Engineer: The target is a GIY-YIG nuclease family protein from Nevskiaceae: MPDSPAPAPWYVYMLECTGDLLYTGVTPDVAQRFEKHRSGRGAAFTRINPPLRVLAALACENRSAALKAEAALKKRRRPAKLAWVRENPWPT

The starting antibody Fv, with its heavy (HC) and light (LC) chains each numbered sequentially, is: VH: EVKLVESGGGLVKPGGSLKLSCAASGFNFSEYAMSWVRQTPEKRLEWVATIIDPYNYSYSLDSVKGRFTFFRDNARNTLYLQMSSLRSEDTAMYFCSRYDDITDKSYWGQGTLVTVSS VL: DVLMTQTPLSLPVGLGDQASISCRSSQSLLDDDGNNQLEWYLQKPGQSPKLLIYKNSNRASGVPDRFSGSGSGTDFTLKISRVEAEDLGVYYCFQHVRTYSTFGGGTKLEIK

In silico complex, binder last:
Amino acid sequence: MPDSPAPAPWYVYMLECTGDLLYTGVTPDVAQRFEKHRSGRGAAFTRINPPLRVLAALACENRSAALKAEAALKKRRRPAKLAWVRENPWPT
Amino acid sequence: EVKLVESGGGLVKPGGSLKLSCAASGFNFSEYAMSWVRQTPEKRLEWVATIIDPYNYSYSLDSVKGRFTFFRDNARNTLYLQMSSLRSEDTAMYFCSRYDDITDKSYWGQGTLVTVSS
Amino acid sequence: DVLMTQTPLSLPVGLGDQASISCRSSQSLLDDDGNNQLEWYLQKPGQSPKLLIYKNSNRASGVPDRFSGSGSGTDFTLKISRVEAEDLGVYYCFQHVRTYSTFGGGTKLEIK
């Protein structure tokens, strides 16, 4: 048994939004965060370009790892983002 | 140094077939999505396709779907484009590109010319 | 698909003049970080296209500071503050914020 409870994972995730747009974010709870986006309480981008569904998510060790993964994804051009989506479906 | 060299272009009649190759060196080929871009005689650039794994591609131009097959051989560091049912509008210089992941960079080969003419 | 419209199609200039090239997209090119994912390429005669500007306003490595990009959303401009002979060629705008990446039709920069 582990010496302490494993910390709750953080996720880097990607949404499909209207207009064939993508949104990348981090959260400890993908379903809850998606609902915040749908309700207009998530981000300015997803308020303007409403979210349609969660395309992908990847569990990370902690928030810092998820933020690094998010930053790396946001630097990528669209084809690489779509490749990442294919490799990290959610729910699995 | 990143190097991309296209080959396989030539003169072909409408309805014919050609297979283009792109030999890659100077990077870990299997880690990058690769693309085909073509330039028409009128100097218009068209993004043709992106290929992520050996037998799959993310997307391609609607006008080439069903006629062009895209694939890559990671063991040989080579990207391929199999063209069939060629039309005069497919006449272009075909470039391969490592164009997937770094917004401040873009790597292109010199191109290979495909001419579709009676 | 995002339609990318460049004007003018041909731009004759004198050496040392300022040049301005316009690119308009049919849809916004803003990404989820507020960056305009608009690129500019230059293709000199006999060469492959080379990246000049990424994210609308950032110069690629080795690109002189006389090149600058501006604009937002759907309207973008590339400016060359003092045209030199090495700047002649065809300029293309390009977007990759949506699934099907698209180029503008090109603007040929040439001597008067």
């Amino acid at each position: 048994m582990p010496d302490s409870p494993a910390p709750a994972p953080w996720y880097v995730y990607m949404l499909e939004c209207t207009g064939d747009l993508l949104y990348t974010g981090v959260t400890p709870d993908v379903a809850q965060r998606f609902e915040k986006h749908r309700s207009g309480r998530g981000a300015a981008f997803t308020r303007i370009n409403p979210p349609l569904r969660v395309l992908a998510a990847l569990a990370c060790e902690n928030r810092s790892a998820a933020l690094k993964a998010e930053a790396a994804l946001k630097k990528r051009r669209r084809p690489a983002k779509l490749a990442w989506v294919r490799e990290n479906p959610w729910p699995t | 140094e990143v190097k991309l060299v296209e080959s396989g272009g030539g003169l072909v009649k409408p309805g014919g077939s050609l297979k283009l190759s792109c030999a890659a060196s100077g990077f870990n080929f299997s880690e990058y999505a690769m693309s085909w871009v073509r330039q028409t005689p009128e100097k218009r650039l068209e993004w043709v396709a992106t290929i992520i794994d050996p037998y799959n591609y993310s997307y391609s131009l609607d006008s080439v779907k069903g006629r062009f097959t895209f694939f890559r051989d990671n063991a040989r560091n080579t990207l391929y484009l199999q063209m069939s049912s060629l039309r005069s509008e497919d006449t272009a210089m075909y470039f391969c590109s490592r164009y997937d992941d770094i917004t401040d960079k873009s790597y292109w080969g010199q191109g290979t010319l495909v001419t579709v003419s009676s | 698909d995002v339609l990318m419209t460049q004007t003018p199609l041909s731009l004759p200039v004198g050496l040392g003049d300022q040049a301005s090239i316009s690119c308009r997209s049919s849809q916004s090119l803003l990404d989820d970080d507020g960056n305009n994912q608009l690129e500019w390429y230059l293709q000199k005669p006999g060469q492959s296209p080379k990246l000049l500007i990424y994210k609308n306003s950032n110069r690629a490595s080795g690109v002189p500071d006389r090149f600058s990009g501006s604009g937002s959303g759907t309207d973008f401009t590339l400016k060359i503050s003092r045209v030199e002979a090495e700047d002649l060629g065809v300029y293309y705008c390009f977007q990759h914020v949506r699934t099907y990446s698209t180029f503008g039709g090109g603007t040929k920069l040439e001597i008067k």

Analyst: All structures and outcomes here are computational predictions, and none has been confirmed by experiment.

Engineer: The first step is LC D32→Y, in CDR-L1. The aspartate rests against target Y23 and F45, hydrogen-bonds to the T24 backbone and forms a salt bridge with K74.

Analyst: That is computed to be strongly unfavorable, and no reliable binding mode emerges. Tyrosine removes the charge and adds a large ring, probably a poor fit where a small acid meets a backbone and a lysine.

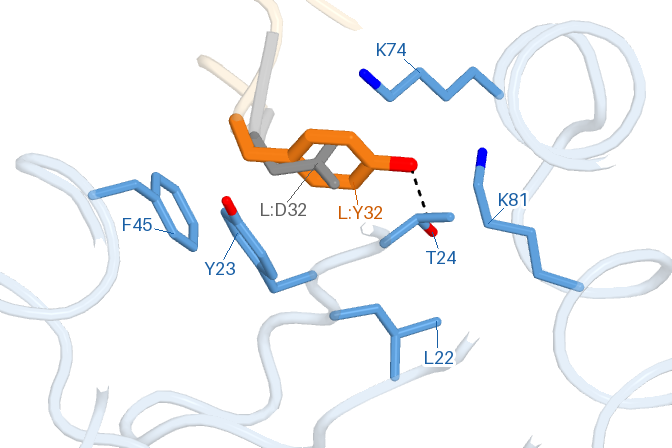
LC D32→Y near target Y23, T24, F45 and K74, with the old side chain gray, the new one orange and target residues blue. In every panel, a dashed line is a polar contact in that particular model; some don't hold up in repeat predictions, and the text doesn't count them.

Engineer: What about HC D100→E/HC S106→R/LC R98→K? HC D100 grazes target R76 and R77, and HC S106 has no consistent partner. LC R98 hydrogen-bonds to the target's G19 backbone and lies along D20 and L21.

Analyst: The set is computed to be highly unfavorable, leaving the placement uncertain. Lysine may not reproduce arginine's flat, hydrogen-bonding tip, but the effects of these mutations can't be separated.

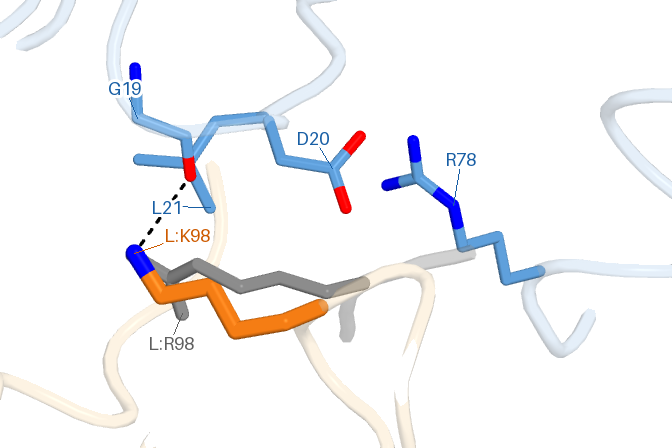
LC R98→K beside target G19, D20, L21 and R78.

Engineer: And HC S106→W alone, at that CDR-H3 position with no regular target contact?

Analyst: This is computed to be favorable and becomes the parent. The tryptophan makes no lasting contact either, so it may act by repositioning the loop. HC D100 gains a backbone-to-backbone hydrogen bond with target R77, HC W47 reaches P79 and HC I52 reaches R86. HC Y59 leaves target P79, and the salt bridges from HC D101 to R76 and LC D32 to K74 disappear.

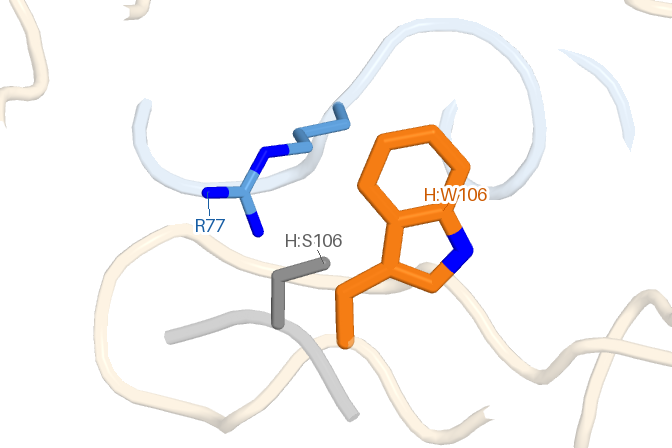
HC S106→W with target R77.

Engineer: Next is LC L30→V/LC D31→W/LC E39→W, all in CDR-L1. The first two brush target F45, while LC E39 forms a salt bridge with target R77.

Analyst: Together they are computed to be very unfavorable, with no dependable docking. Replacing acids with bulky rings could both crowd the loop and leave target R77 short of a countercharge, though no single mutation can be blamed.

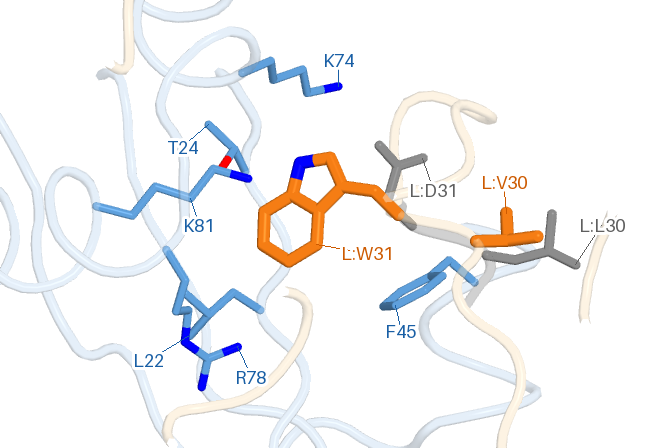
LC L30→V/LC D31→W overlaid on the parent's pose, near target T24, F45 and K74.

Engineer: How does LC H96→D fare? This CDR-L3 histidine leans against target R77.

Analyst: It is computed to be unfavorable. The aspartate forms a salt bridge with target R77, and HC D101 gains contacts with R76 and R77. However, HC W47 loses target P79, HC I52 loses R86 and HC D100 loses a salt bridge with R76. In this parent, the new pairing apparently doesn't repay the rearrangement.

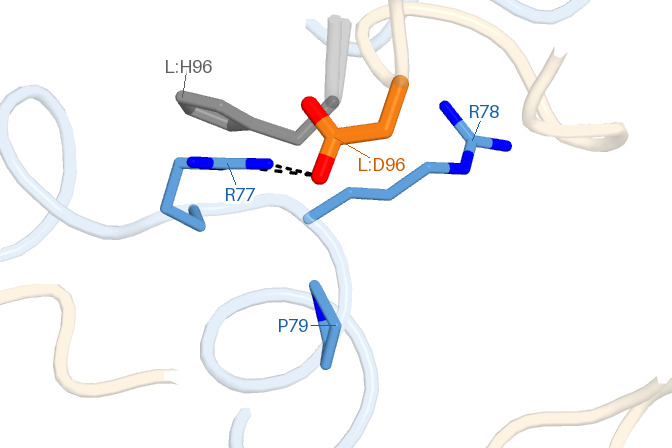
LC H96→D beside target R77, R78 and P79.

Engineer: Then LC T99→S, also in CDR-L3. The threonine hydrogen-bonds to target D20 and R78, and its backbone bonds to D20 too.

Analyst: The change is computed to be sharply unfavorable, and the complex can't be modelled with confidence. Serine keeps the hydroxyl, so perhaps the missing methyl helps orient those bonds in this parent.

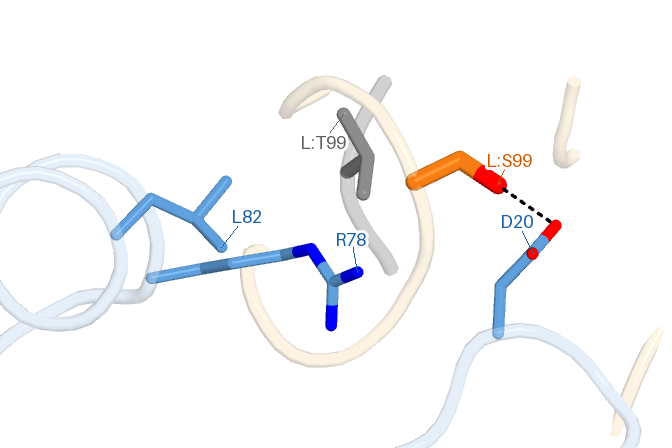
LC T99→S near target D20, R78 and L82.

Engineer: In CDR-H2, HC Y57 sits against target R86. What does HC Y57→Q do?

Analyst: It is computed to be strongly unfavorable, with no convincing pose. An aromatic ring gives arginine a broad face to lie on, which a flexible glutamine probably can't supply.

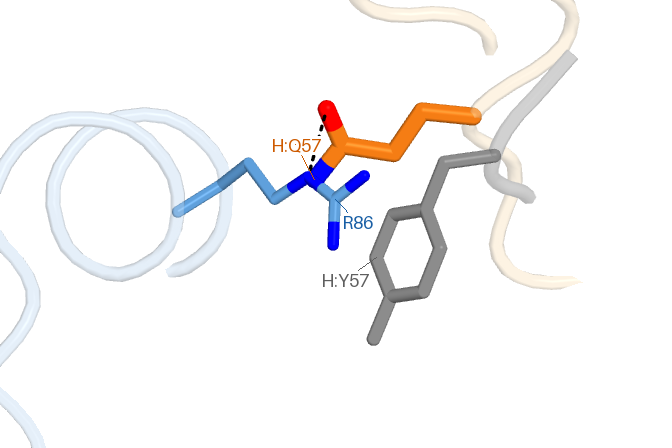
HC Y57→Q next to target R86.

Engineer: And HC T50→E, where the CDR-H2 threonine touches target P79?

Analyst: Computed to be very unfavorable, it leaves the docking unresolved. The target site is rich in basic residues, but this position faces a nonpolar proline, where a longer, charged side chain would likely be buried without a partner.

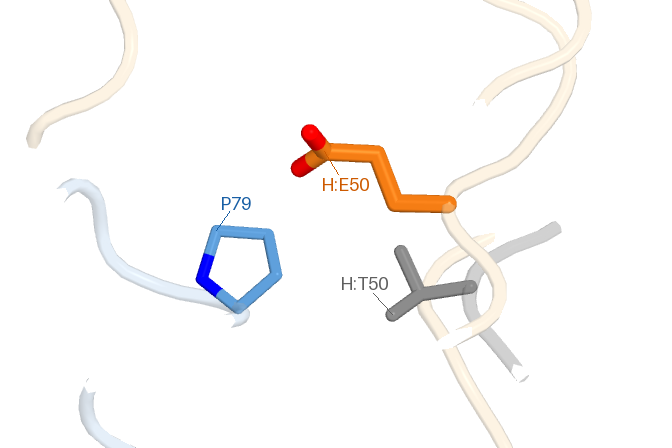
HC T50→E next to target P79.

Engineer: Now HC Y59→F/HC D101→G/LC D33→N. HC Y59 contacts target L82, HC D101 contacts R76 and has a backbone hydrogen bond with R77, and LC D33 forms a salt bridge with K74.

Analyst: The combination is computed to be unfavorable. The phenylalanine retains target L82, the glycine only skims K75 through R77, and the asparagine touches K74 without the charge pairing. LC D32 regains its bridge to target K74, but HC W47, HC Y99 and HC D100 lose interactions. Removing acids from a basic patch is a plausible cause, although nothing isolates it.

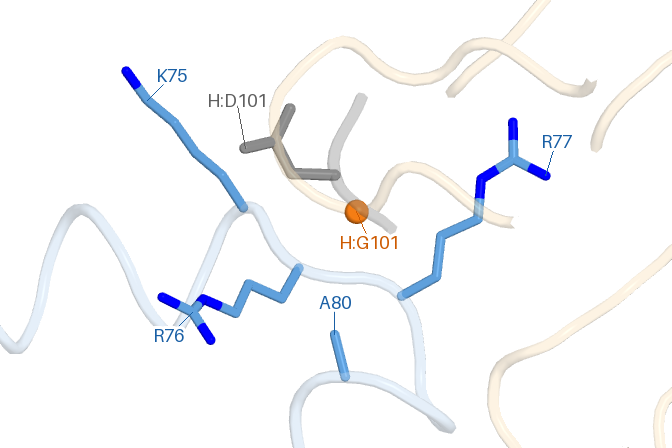
HC D101→G near target K75, R76, R77 and A80.

Engineer: What about LC D32→S? In this parent, the aspartate lies against target Y23 and F45 and bonds to the T24 backbone.

Analyst: Serine is computed to be highly unfavorable and yields no trustworthy pose. With both a larger and a smaller neutral residue faring badly, the carboxylate itself seems to matter.

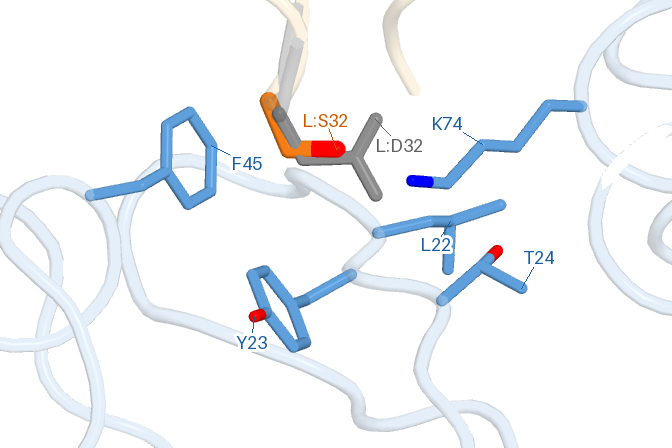
LC D32→S among target Y23, T24, F45 and K74.

Engineer: HC I52, in CDR-H2, covers L82, A83 and R86 on a target helix. How is HC I52→V?

Analyst: That is computed to be strongly unfavorable, and the binding mode becomes uncertain. Valine is only one carbon smaller, suggesting that isoleucine's reach is needed to fill the space against the helix.

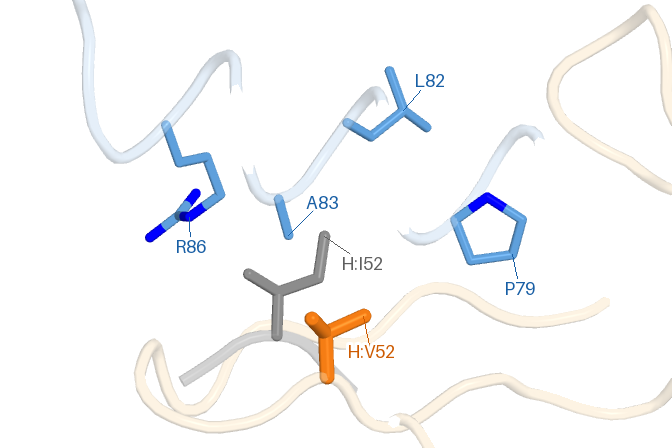
HC I52→V facing target P79, L82, A83 and R86.

Engineer: Next comes HC P54→H/HC Y99→D/LC T99→I. HC P54 grazes target R86. HC Y99 hydrogen-bonds to target R77 and rests on it and P79, and LC T99 bonds to target D20 and R78.

Analyst: This step is computed to be very unfavorable, with no credible placement. It removes an aromatic surface and a bonding hydroxyl and may loosen CDR-H2, so any of these mutations could be responsible.

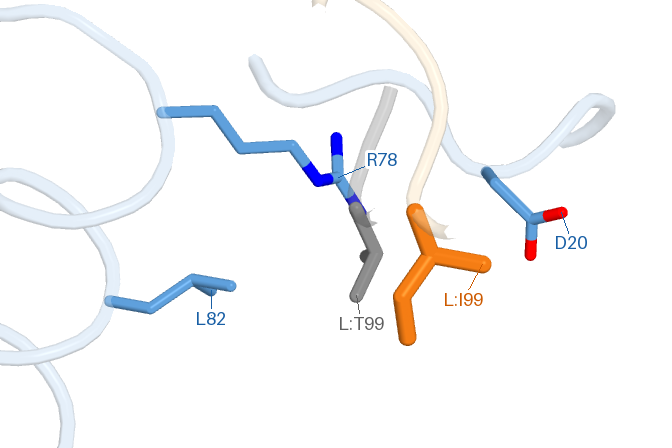
LC T99→I near target D20, R78 and L82.

Engineer: And LC R98→Y by itself? The arginine bonds to the target's G19 backbone and runs along D20 and L21.

Analyst: Tyrosine is computed to be sharply unfavorable, and no clear pose remains. Arginine's long, positive side chain presumably suits an exposed backbone carbonyl beside an aspartate better than a rigid, neutral ring does.

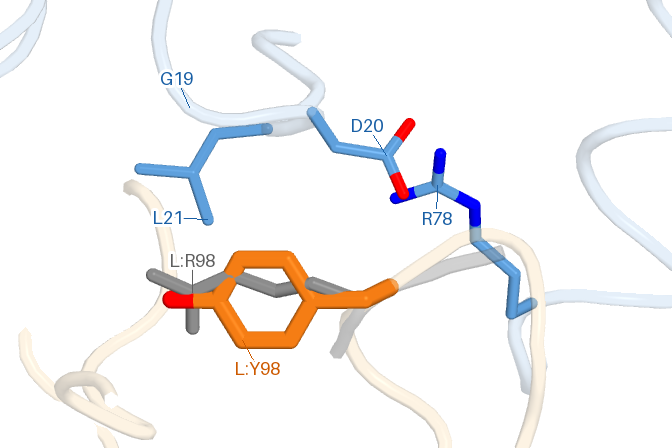
LC R98→Y beside target G19, D20, L21 and R78.

Engineer: Consider HC T50→S/LC D33→E/LC R98→H. The original residues contact target P79, form a salt bridge with K74, and engage G19 through L21, respectively.

Analyst: Jointly they are computed to be highly unfavorable. The serine still meets target P79, the glutamate touches K74 without a salt bridge, and the histidine bonds to the G19 and D20 backbones. The antibody shifts, with HC W47 losing target P79 and HC I52 losing L82 and R86. Keeping local contacts may count for little when the helix slips away.

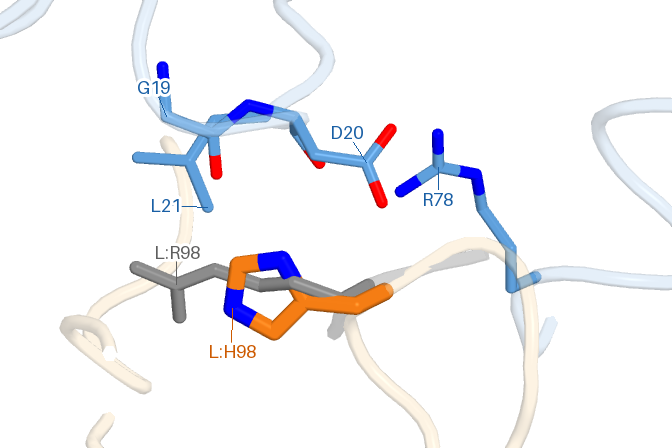
LC R98→H beside target G19, D20, L21 and R78.

Engineer: What happens with HC A33→P/HC W106→A/LC T99→S? HC A33, in CDR-H1, touches target P79, HC W106 has no regular partner, and LC T99 bonds to target D20 and R78.

Analyst: The trio is computed to be favorable and becomes the parent. The proline contacts target P79, the alanine stays out of contact, and the serine bonds to R78 while merely touching D20. HC D101 gains a salt bridge with target R76 and a bond to the R77 backbone, while HC W47, HC I52 and HC Y99 each give up an interaction. Proline might stiffen its loop, but credit can't be assigned. Since LC T99→S alone was strongly unfavorable, its effect seems to depend on its companions.

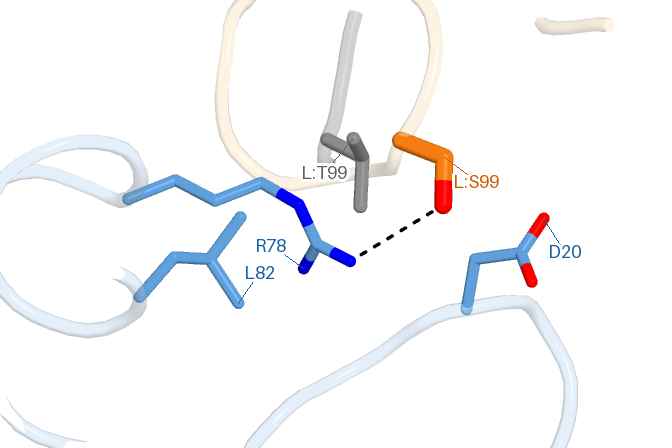
LC T99→S with target D20, R78 and L82.

Engineer: How about LC H96→D in this parent, where the histidine both touches and hydrogen-bonds to target R77?

Analyst: Here it is computed to be favorable, and it is carried forward. The aspartate lies against target P79, without the R77 salt bridge it made earlier. LC D32 gains a hydrogen bond to target T24 and close contact with K74, and LC K55 bonds to the K75 backbone. The salt bridges from HC D101 to target R76 and LC D32 to K74 are lost, as is the LC S99 bond to R78. The benefit may come from reseating the light chain in a way the earlier parent didn't allow.

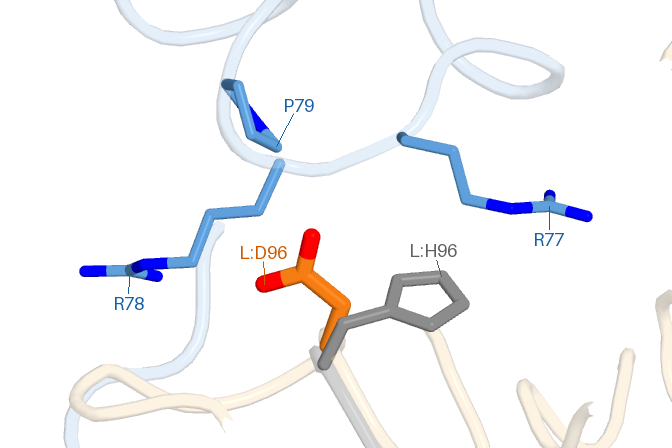
LC H96→D with target R77, R78 and P79.

Engineer: And LC Q37→E? This CDR-L1 glutamine only brushes target R76 and R77.

Analyst: It is computed to be strongly unfavorable. The glutamate finds no lasting partner despite the nearby arginines. The contacts that LC D32 and LC K55 just gained vanish, and those just lost return. That reversal may contribute, but the contacts don't explain the size of the drop.

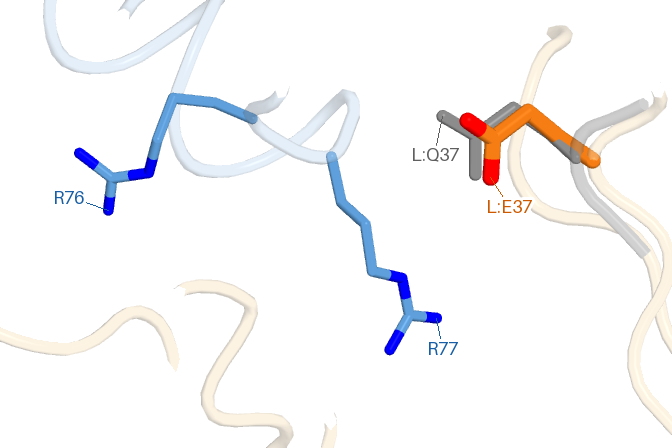
LC Q37→E near target R76 and R77.

Engineer: What of HC Y55→E, a CDR-H2 position with no consistent target contact?

Analyst: That is computed to be about neutral, so the parent stays. The glutamate doesn't engage the target either, which probably explains the indifference.

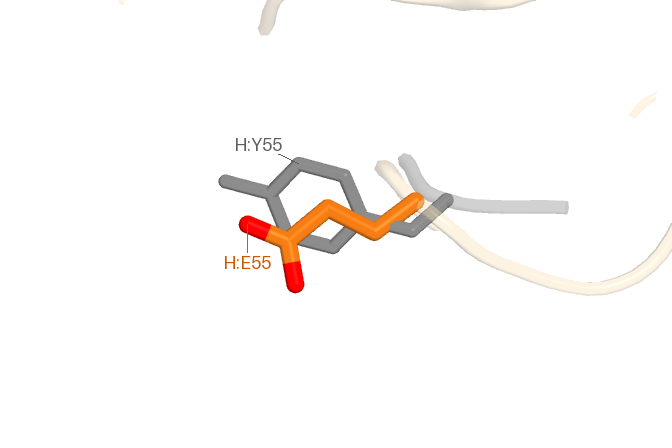
HC Y55→E, with no target residue close enough to draw.

Engineer: Which design is best overall, and what does this target want from a binder?

Analyst: The best carries HC A33→P/HC S106→A/LC H96→D/LC T99→S. It is computed to be far more favorable than the start, with a confidently modelled interface: VH: EVKLVESGGGLVKPGGSLKLSCAASGFNFSEYPMSWVRQTPEKRLEWVATIIDPYNYSYSLDSVKGRFTFFRDNARNTLYLQMSSLRSEDTAMYFCSRYDDITDKAYWGQGTLVTVSS VL: DVLMTQTPLSLPVGLGDQASISCRSSQSLLDDDGNNQLEWYLQKPGQSPKLLIYKNSNRASGVPDRFSGSGSGTDFTLKISRVEAEDLGVYYCFQDVRSYSTFGGGTKLEIK

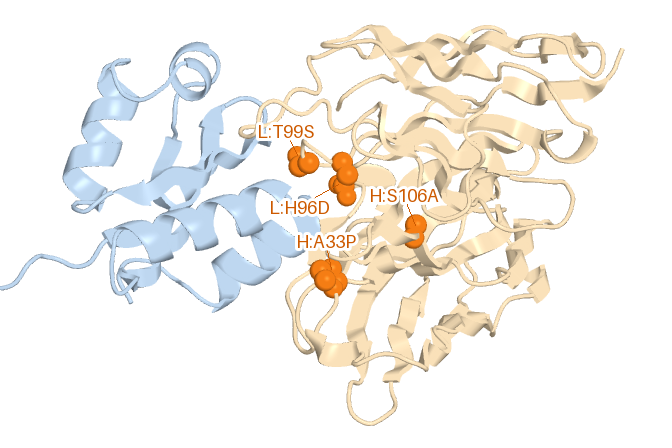
The whole final complex, with the target pale blue, the binder pale orange and side chains that differ from the start as orange spheres.

Analyst: Along the target's helix from P79 to R86, the predictions favor close, largely nonpolar packing. Compact HC P33 and HC T50 meet P79, HC I52 and HC Y59 cover L82, and the isoleucine also reaches A83. Target R86 takes an aromatic ring from HC Y57 and a salt bridge from HC D53.

Around the target's basic residues, they favor precisely placed acids. LC D32 sits among target Y23, T24, F45 and K74 and pairs with K81, while LC D33 touches K74. LC E39 pairs with target R77, which HC Y99 flanks, and HC D101 lies against R76. At the target's G19 to L21 stretch, they favor arginine at LC 98 and a small hydroxyl residue at LC 99.

They argue against replacing LC D32 or LC R98, trimming HC I52, removing the HC Y57 ring, or adding acid at HC 50 or LC 37 just because the target is basic. LC D96 and LC S99 are favored only in the right background, so a mutation is best judged in the parent that will carry it.